# Minibinder variants against dTDP-4-dehydrorhamnose 3,5-epimerase

The target was dTDP-4-dehydrorhamnose 3,5-epimerase from Cytophagales, an enzyme of dTDP-rhamnose biosynthesis.

Target sequence: MELKSTSLDGCFEVKLRSFEDHRGSLTKVFHQPTFADLNLPLSFPEEYFSISQKGVVRGLHFQVPPSSHAKSVTCISGSIFDVAVDLRKNSPTFGKHYTTVIDSRQPKLLFIPEGFAHGFMALEDHTIFLNRSTSVYDPECDAGIKWDSCGIIWPDIPPIVSEKDQNMPLLSMFNSPF

Starting binder, 63 residues: SREERLERLRVSIAFFAGQLEAAAEAGSEESARGFAAFLRDKIDRYILTALGLPPDDDDADRS

Predicted starting complex, target first:
């Protein structure tokens, strides 16, 4: 695993290692000793995956204090356009975003610290997104900002967005608690 | 614990109520409606938690 800085402080890409043979591939998405050496969190009490058709947008989501958390996200089948928005008021990159394509055939993860909003667009049918969080889902603190209110240039694919995610407040009107 | 959840809900209710008020004062109907949706959700969760009722949990929009 190799750590790569992004334009957003504390937000990192991690290049994953795949071992391939005639049967397929094996990729470690978490290895505690390696995460310790990279100064990444060692405990992710909740892990889930989703399956999405092409054009599905999920986000942008976060949890407000006191249940803010970090995430480690990747794509294990298909590909995603992944986005993170810095909501930390004292950050030099407050309100800025980072975007990257996570292709399951060139596996990497994005580490997203506390105080960020996160979302993605599935670029292929049957895309499998994998999420690990440093604390469990807390619906009492669940929050979000509108996915198309952050200046992000999304892929030119007709978006499929839930009613909840479509009706979120704008970034420009969000008074961040971070 | 139930008491810890109620405290988090009180904090969230106050937060989203403040956000709603600011958005309405600025004349942003879209953001006011967005904050109101979060506020309604947290009030409903408060009522269910305070009465010991199971929440109608919907995780489908997680990312």
């Amino acid at each position: 695993m190799e750590l790569k800085s992004t334009s957003l402080d504390g937000c990192f890409e991690v290049k994953l290692r795949s071992f391939e043979d005639h049967r397929g591939s094996l990729t470690k998405v978490f290895h505690q000793p390696t995460f310790a050496d990279l100064n990444l969190p060692l405990s992710f009490p909740e892990e889930y995956f989703s399956i999405s058709q092409k054009g599905v947008v999920r986000g942008l989501h976060f949890q407000v204090p006191p249940s803010s958390h970090a995430k480690s996200v990747t794509c294990i089948s298909g590909s995603i356009f992944d986005v993170a928005v810095d909501l930390r008021k004292n950050s030099p990159t407050f309100g800025k975003h980072y975007t990257t394509v996570i292709d399951s055939r060139q596996p990497k993860l994005l580490f997203i610290p506390e105080g960020f909003a996160h979302g993605f667009m599935a670029l292929e049918d049957h895309t499998i997104f994998l999420n690990r969080s440093t604390s469990v889902y807390d619906p009492e603190c669940d929050a979000g900002i509108k996915w198309d209110s952050c200046g992000i240039i999304w892929p030119d694919i007709p978006p499929i967005v839930s009613e909840k995610d479509q009706n979120m407040p704008l970034l420009s009107m969000f008074n961040s608690p971070f | 614990s139930r008491e810890e959840r109620l405290e988090r809900l009180r904090v969230s209710i106050a937060f989203f109520a403040g956000q709603l008020e600011a958005a309405a004062e600025a004349g942003s109907e879209e953001s006011a409606r967005g904050f109101a949706a979060f506020l309604r959700d947290k009030i409903d969760r408060y009522i269910l938690t305070a009465l010991g009722l199971p929440p109608d949990d919907d995780d489908a929009d997680r990312s």

The site consisted largely of loops. The binder's two helices lay against the target's acidic Y137–G144 segment and its mostly nonpolar M168–P177 loop, while the binder's tail reached target strand residues E46, Y48, R58 and H61.

All structures and binding changes were computational predictions, with nothing measured in the lab. Each variant was built on and compared with the best design so far, called the reference, and its mutations were dropped unless it became the new reference.

## 1. A23G, G34I, F38A, R62W

Binder A23 and G34 only grazed the target. F38 rested on target D142–G144, M168 and P169, while R62 paired with target E46 and lay against Y48 and Y137.

These mutations likely disfavored complex formation strongly. No reliable bound structure emerged. Losing the phenyl ring or the salt bridge could each have contributed.

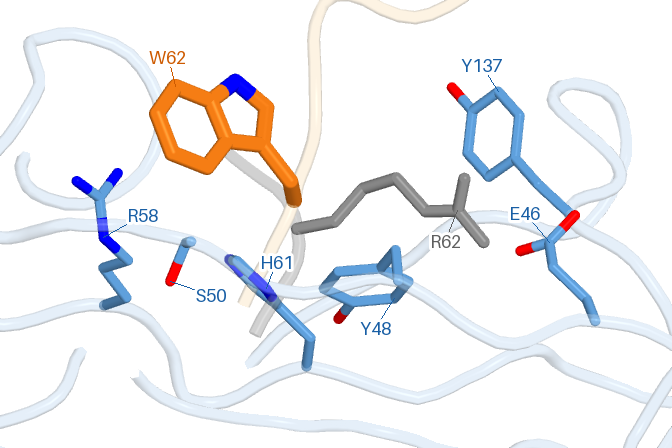
R62W near target E46, Y48 and Y137, with the old side chain gray, the new one orange and target residues blue. Each close-up shows one of several predicted models, with close polar atoms joined by dashes; only those that persist from model to model count as bonds in the text.

## 2. F15Y, S28H

Binder F15, in helix 1, contacted target F174 and P177, and S28, between the helices, touched target M173.

The variant was predicted to bind far less tightly than the reference. H28 still touched M173. Y15 kept P177 and hydrogen-bonded to the target's N175 backbone but lost F174, possibly a poor exchange of aromatic packing for a polar bond.

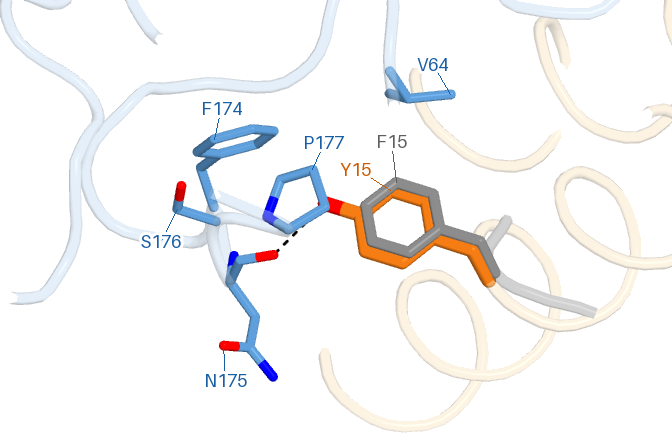
F15Y with target V64, F174, N175 and P177.

## 3. Q19L, A22T, D59V, S63D

Binder Q19 hydrogen-bonded to the backbone of target N175, a residue A22 brushed. In the tail, D59 touched target Y137, and S63 met target Y48, R58 and H61.

The binder showed a large loss in predicted affinity. D63 gained a salt bridge to target K71, but L19 lacked the backbone bond, V59 left Y137, and several helix contacts disappeared. The losses apparently outweighed the gains.

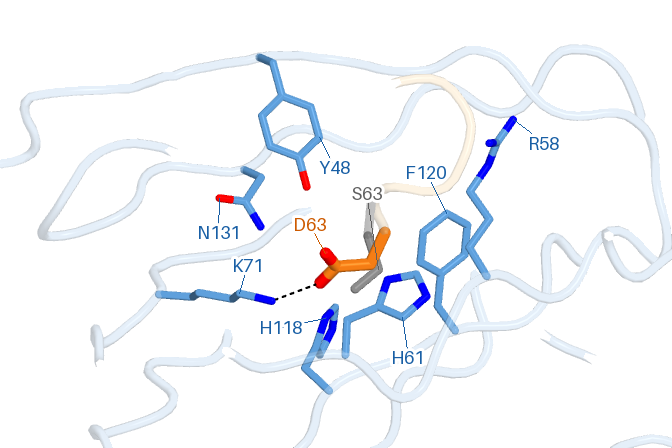
S63D with target Y48, H61, K71 and H118.

## 4. S31T, D59S

Binder S31, early in helix 2, sat against target P169 and M173 and hydrogen-bonded to the L170 backbone. D59 contacted target Y137.

The computed outcome was negative for binding. T31 kept its packing without the hydrogen bond, S59 lost Y137, and binder F35 and F38 also shed some packing. Threonine's extra methyl may have disturbed a close fit.

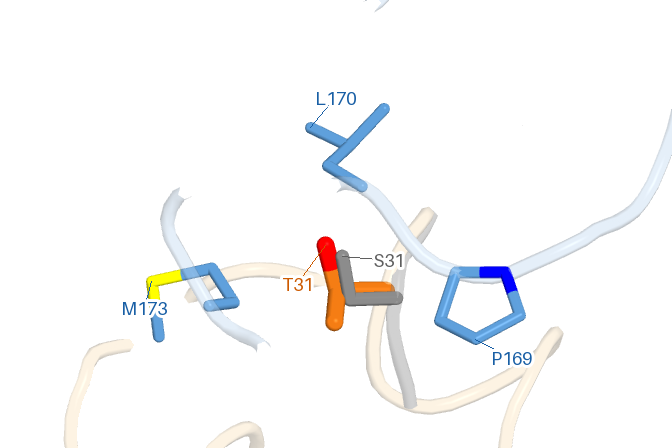
S31T with target P169, L170 and M173.

## 5. A22R, S31A, K42R, L48Y

Binder K42, in helix 2, hydrogen-bonded to the target backbone at P139 and D142, as S31 did at L170. A22 grazed target N175, and binder L48 had no lasting contact.

This set badly hurt modelled binding, leaving the binder's placement uncertain. Alanine lacks serine's hydroxyl, and arginine's broad tip may have fitted the backbone less well than lysine's compact amine.

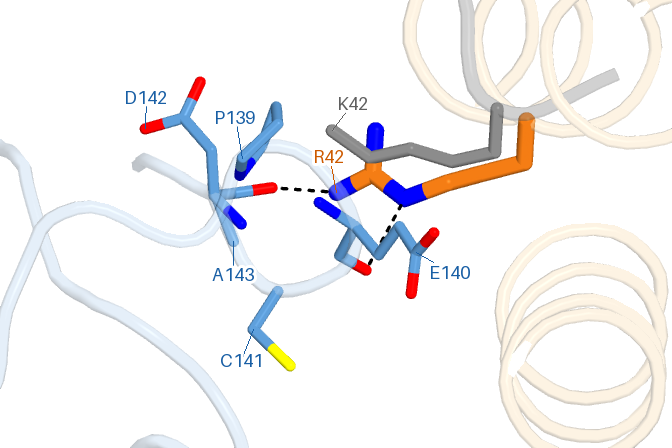
K42R beside target P139 through A143.

## 6. A26P, R62Y

Binder A26, at the end of helix 1, touched target M173, and R62 formed the salt bridge with target E46.

Predicted affinity was much lower afterward, with no dependable complex to inspect. Proline may have distorted the helix end, and tyrosine could not replace arginine's charge.

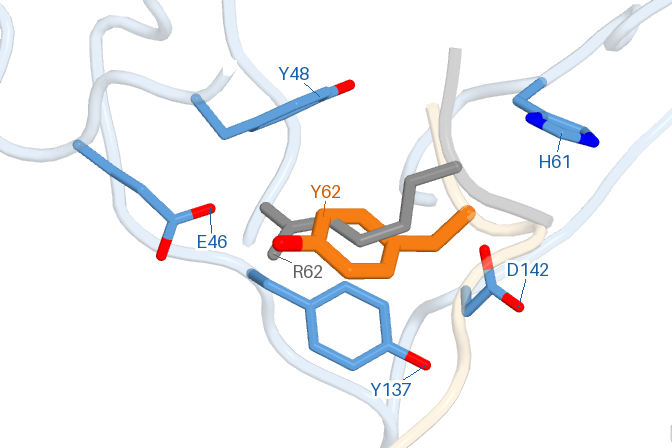
R62Y with target E46, Y48 and Y137.

## 7. A26L, E30I, F35M, R62K

Binder A26 touched target M173, and F35, in helix 2, lay against target P169, M173 and F174. E30 and R62 paired with target K146 and E46, respectively.

The combination likely worked strongly against complex formation. Its contacts could not be assigned. Although lysine preserved the tail's charge, losing the E30 carboxylate or the F35 ring was plausibly costly.

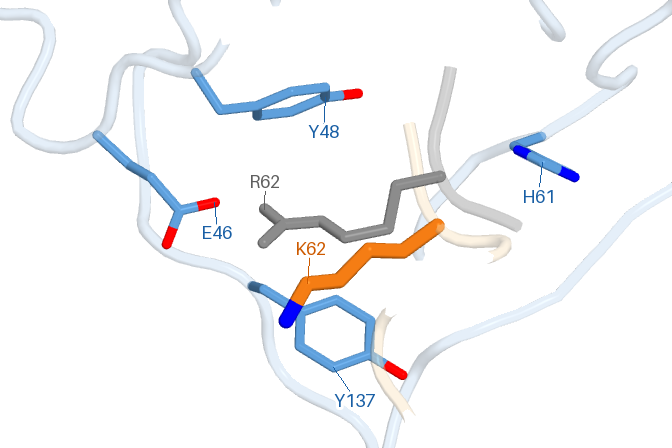
R62K with target E46, Y48, H61 and Y137.

## 8. R5K, Q19K

In helix 1, binder R5 leaned on target E140, and Q19 bonded to the target's N175 backbone.

The modelled complex was much weaker than the reference's, and its geometry was unreliable. Lysine may have been a poor substitute for the amide at position 19, though neither mutation was tested alone.

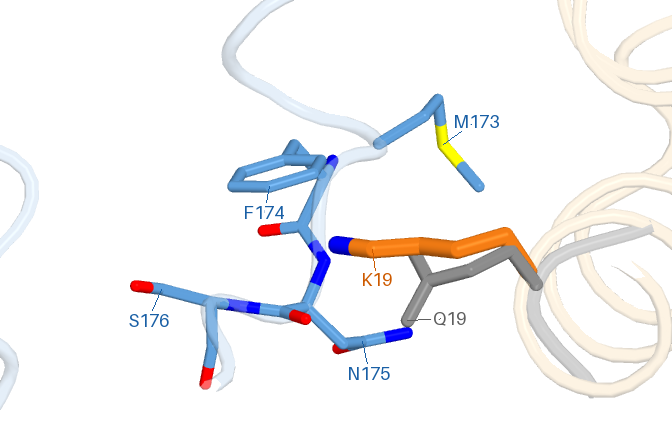
Q19K, with the variant laid onto the earlier design's pose, near target M173 through S176.

## 9. Q19F, F38I

Binder Q19 engaged target N175, while F38 bridged the target's D142–G144 and M168–P169 stretches.

Expected affinity fell steeply, and no convincing binding mode was found. F19 had no side-chain donor for the hydrogen bond, and the shorter, branched I38 probably could not span both stretches.

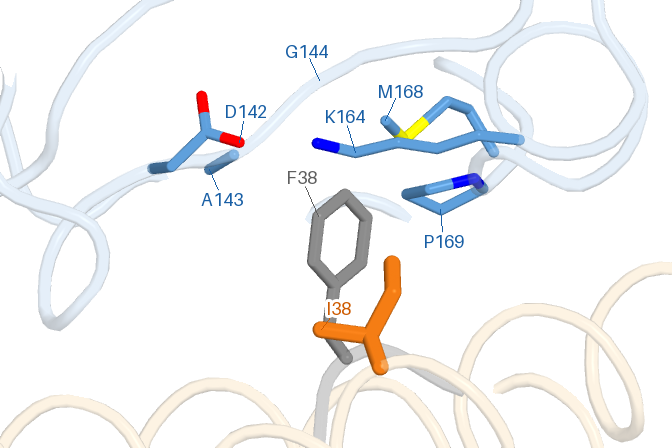
F38I with target D142, A143, G144, M168 and P169.

## 10. F35R, D61E

Binder F35 covered target P169, M173 and F174. D61 hydrogen-bonded to target S162 and touched K164, close to the like-charged D165.

The computed result was strongly negative for binding. No trustworthy structure resulted, but placing a charge on the nonpolar patch was a plausible cause.

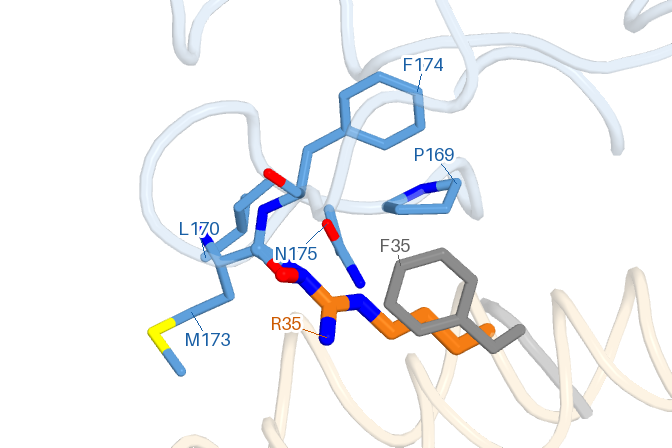
F35R with target P169, M173 and F174.

## 11. E30F, F35V, D57V, D61Y

Binder E30 paired with target K146, F35 occupied the nonpolar patch, and D61 met target S162 and K164. D57 had no persistent partner.

Together the mutations greatly harmed predicted binding, and the interface was unresolved. Removing a salt bridge while shrinking position 35 may have deprived helix 2 of support.

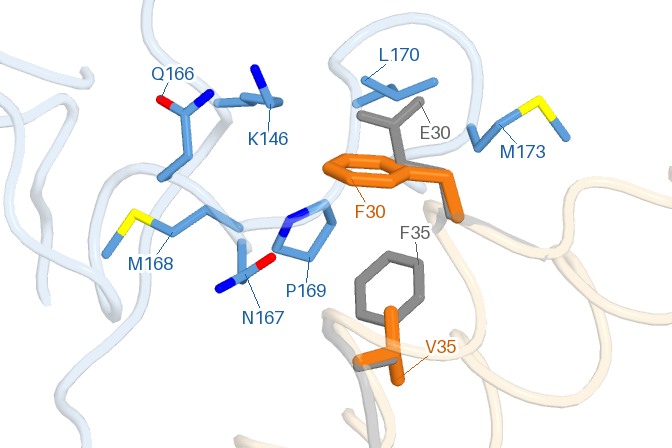
E30F and F35V with target K146, P169, L170 and M173.

## 12. F15V, E30Q, D57E, D59H

Binder F15 contacted target F174 and P177, E30 paired with target K146, and D59 touched target Y137. D57 stayed mostly clear.

Modelled affinity was far lower, with no settled placement. Valine probably lacked the ring's reach, and glutamine kept glutamate's shape without its charge.

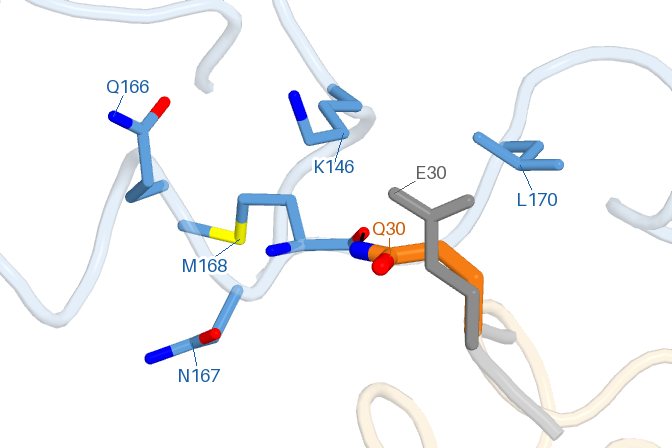
E30Q with target K146, N167 and L170.

## 13. S31N, R45E

In helix 2, binder S31 bonded to the target's L170 backbone, and R45 rested on target P139.

The pair likely made complex formation much less favorable. New contacts were too uncertain to read. Asparagine may have been too bulky, and glutamate may have been repelled by the acidic residues around P139.

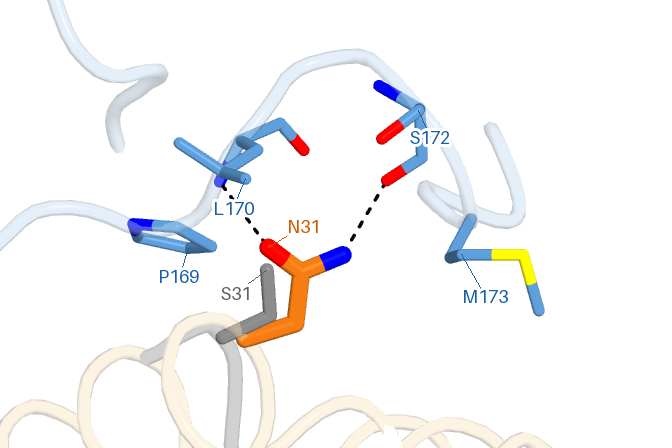
S31N with target P169, L170 and M173.

## 14. R5K, S28H, D57N, D59E

Binder R5, S28 and D59 touched target E140, M173 and Y137, respectively. D57 made no regular contact.

This variant was predicted to bind more tightly and became the reference. H28 reached target L170 as well as M173, E59 kept Y137, K5 only skimmed E140, and N57 remained free. Binder A26 lost M173, and F38 lost target D142.

Histidine's wider coverage may have helped, but it was not isolated. S28H and R5K had also appeared in variants 2 and 8, which suggested that F15Y and Q19K drove those losses.

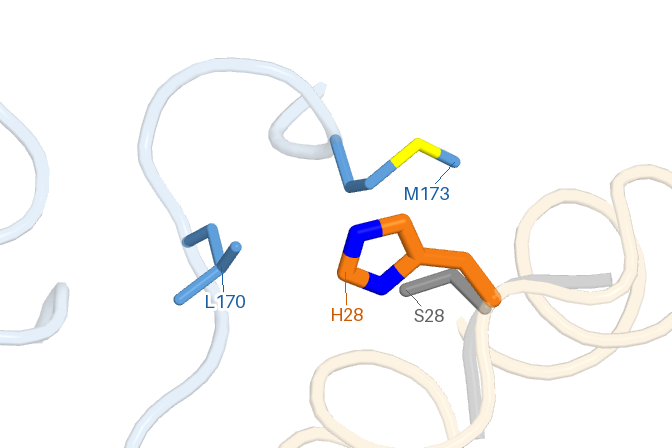
S28H with target L170 and M173.

## 15. K5N, R8K, A60E, D61Y

Binder K5 skimmed target E140, while R8 paired with target D138 and E140 and lay on P66 and C141. A60 made a backbone hydrogen bond to target R58, and D61 touched target K164.

The binder lost predicted affinity relative to the reference. N5 touched E140, but K8 retained only the D138 salt bridge. E60 lay on target Y137 near the like-charged E46, Y61 disengaged, and neighboring tail contacts were lost. Reduced charge pairing and repulsion at the tail were both plausible causes.

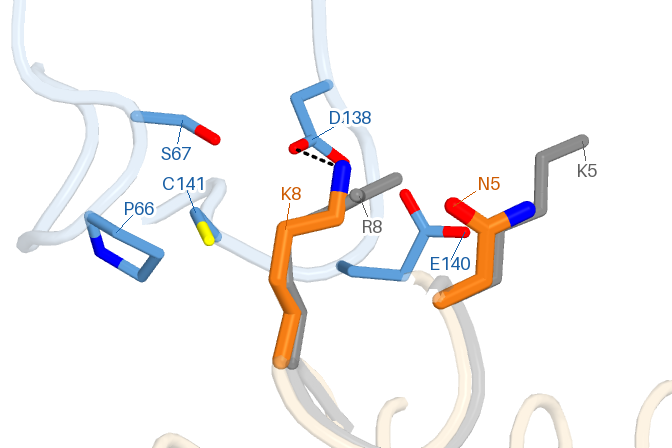
R8K and K5N with target P66, D138, E140 and C141.

## 16. V11L, A22Q

In helix 1, binder V11 scarcely reached target P65, and A22 brushed target M173 and N175.

The computed outcome was positive for binding, and both mutations entered the reference. L11 settled against target P66, and Q22 hydrogen-bonded to N175. The longer side chains probably closed gaps at the interface edge, though their separate contributions were unknown.

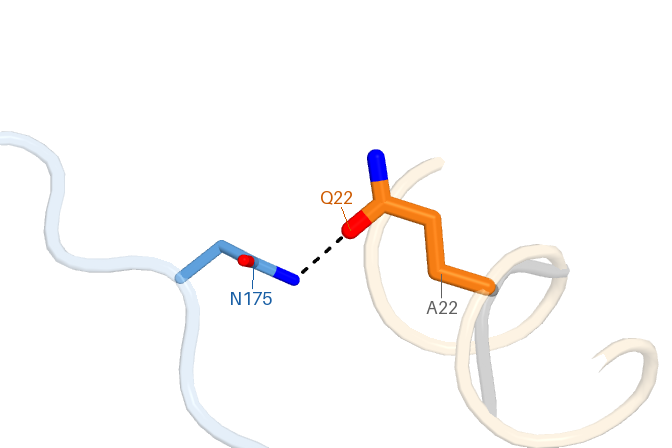
A22Q with target N175.

## 17. Q19N, L53I, P54E, D58N

Binder Q19 lay against target N175 and bonded to its backbone. Tail residues L53, P54 and D58 had no stable target contacts.

These mutations helped predicted binding and were kept. N19 preserved the N175 interactions, consistent with a preference for an amide there. The mutated tail residues stayed off the target, while binder N57 gained contact with target P139. The contacts did not clearly explain the improvement.

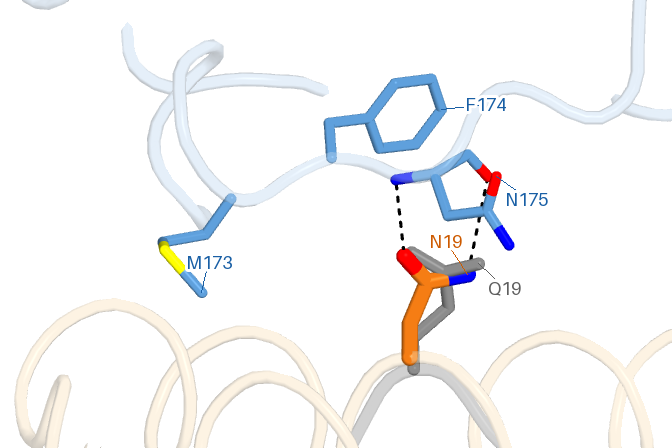
Q19N with target M173, F174 and N175.

## The resulting design

Variant 17 was the best overall, combining its own mutations with those of variants 14 and 16. It had a confidently modelled interface and was predicted to bind far better than the starting binder.

Final sequence: SREEKLERLRLSIAFFAGNLEQAAEAGHEESARGFAAFLRDKIDRYILTALGIEPDNNEADRS

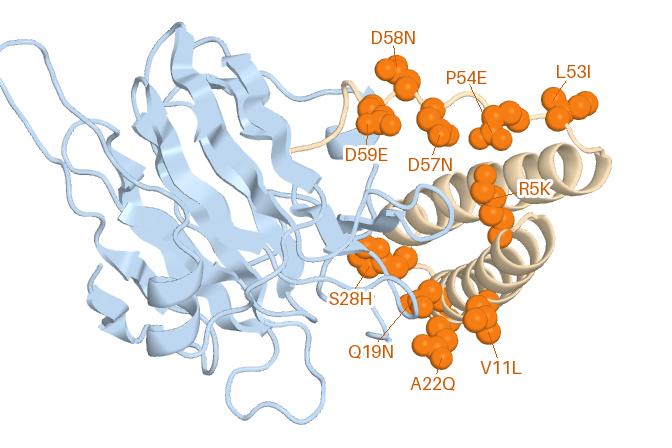
The final complex, with the target pale blue, the binder pale orange and side chains that differ from the start as orange spheres.

## What the predictions favored

Every variant carried several mutations, so preferences at single positions remained inferences. The predictions favored an aromatic core: binder F15 on target V64, F174 and P177, F35 on target P169, M173 and F174, and F38 between target A143–G144 and M168–P169. At the edges, binder L11, Q22 and H28 accompanied predicted gains, although the Q22 hydrogen bond did not persist in the final model.

Around that core, they favored polar side chains sized to reach the target backbone: serine at binder positions 12 and 31, an amide at 19 and lysine at 42. They also favored complementary charges, with binder R8 facing target D138 and E140, E30 facing target K146, and R62 facing target E46.

Changes to avoid were those seen in variants with weaker predicted binding: replacing the core phenylalanines, even with tyrosine, removing backbone hydrogen bonds or salt bridges, and adding acids at binder positions 45 or 60, near acidic target residues. The favored variants kept the central contacts and varied the interface edge and the loosely engaged part of the tail.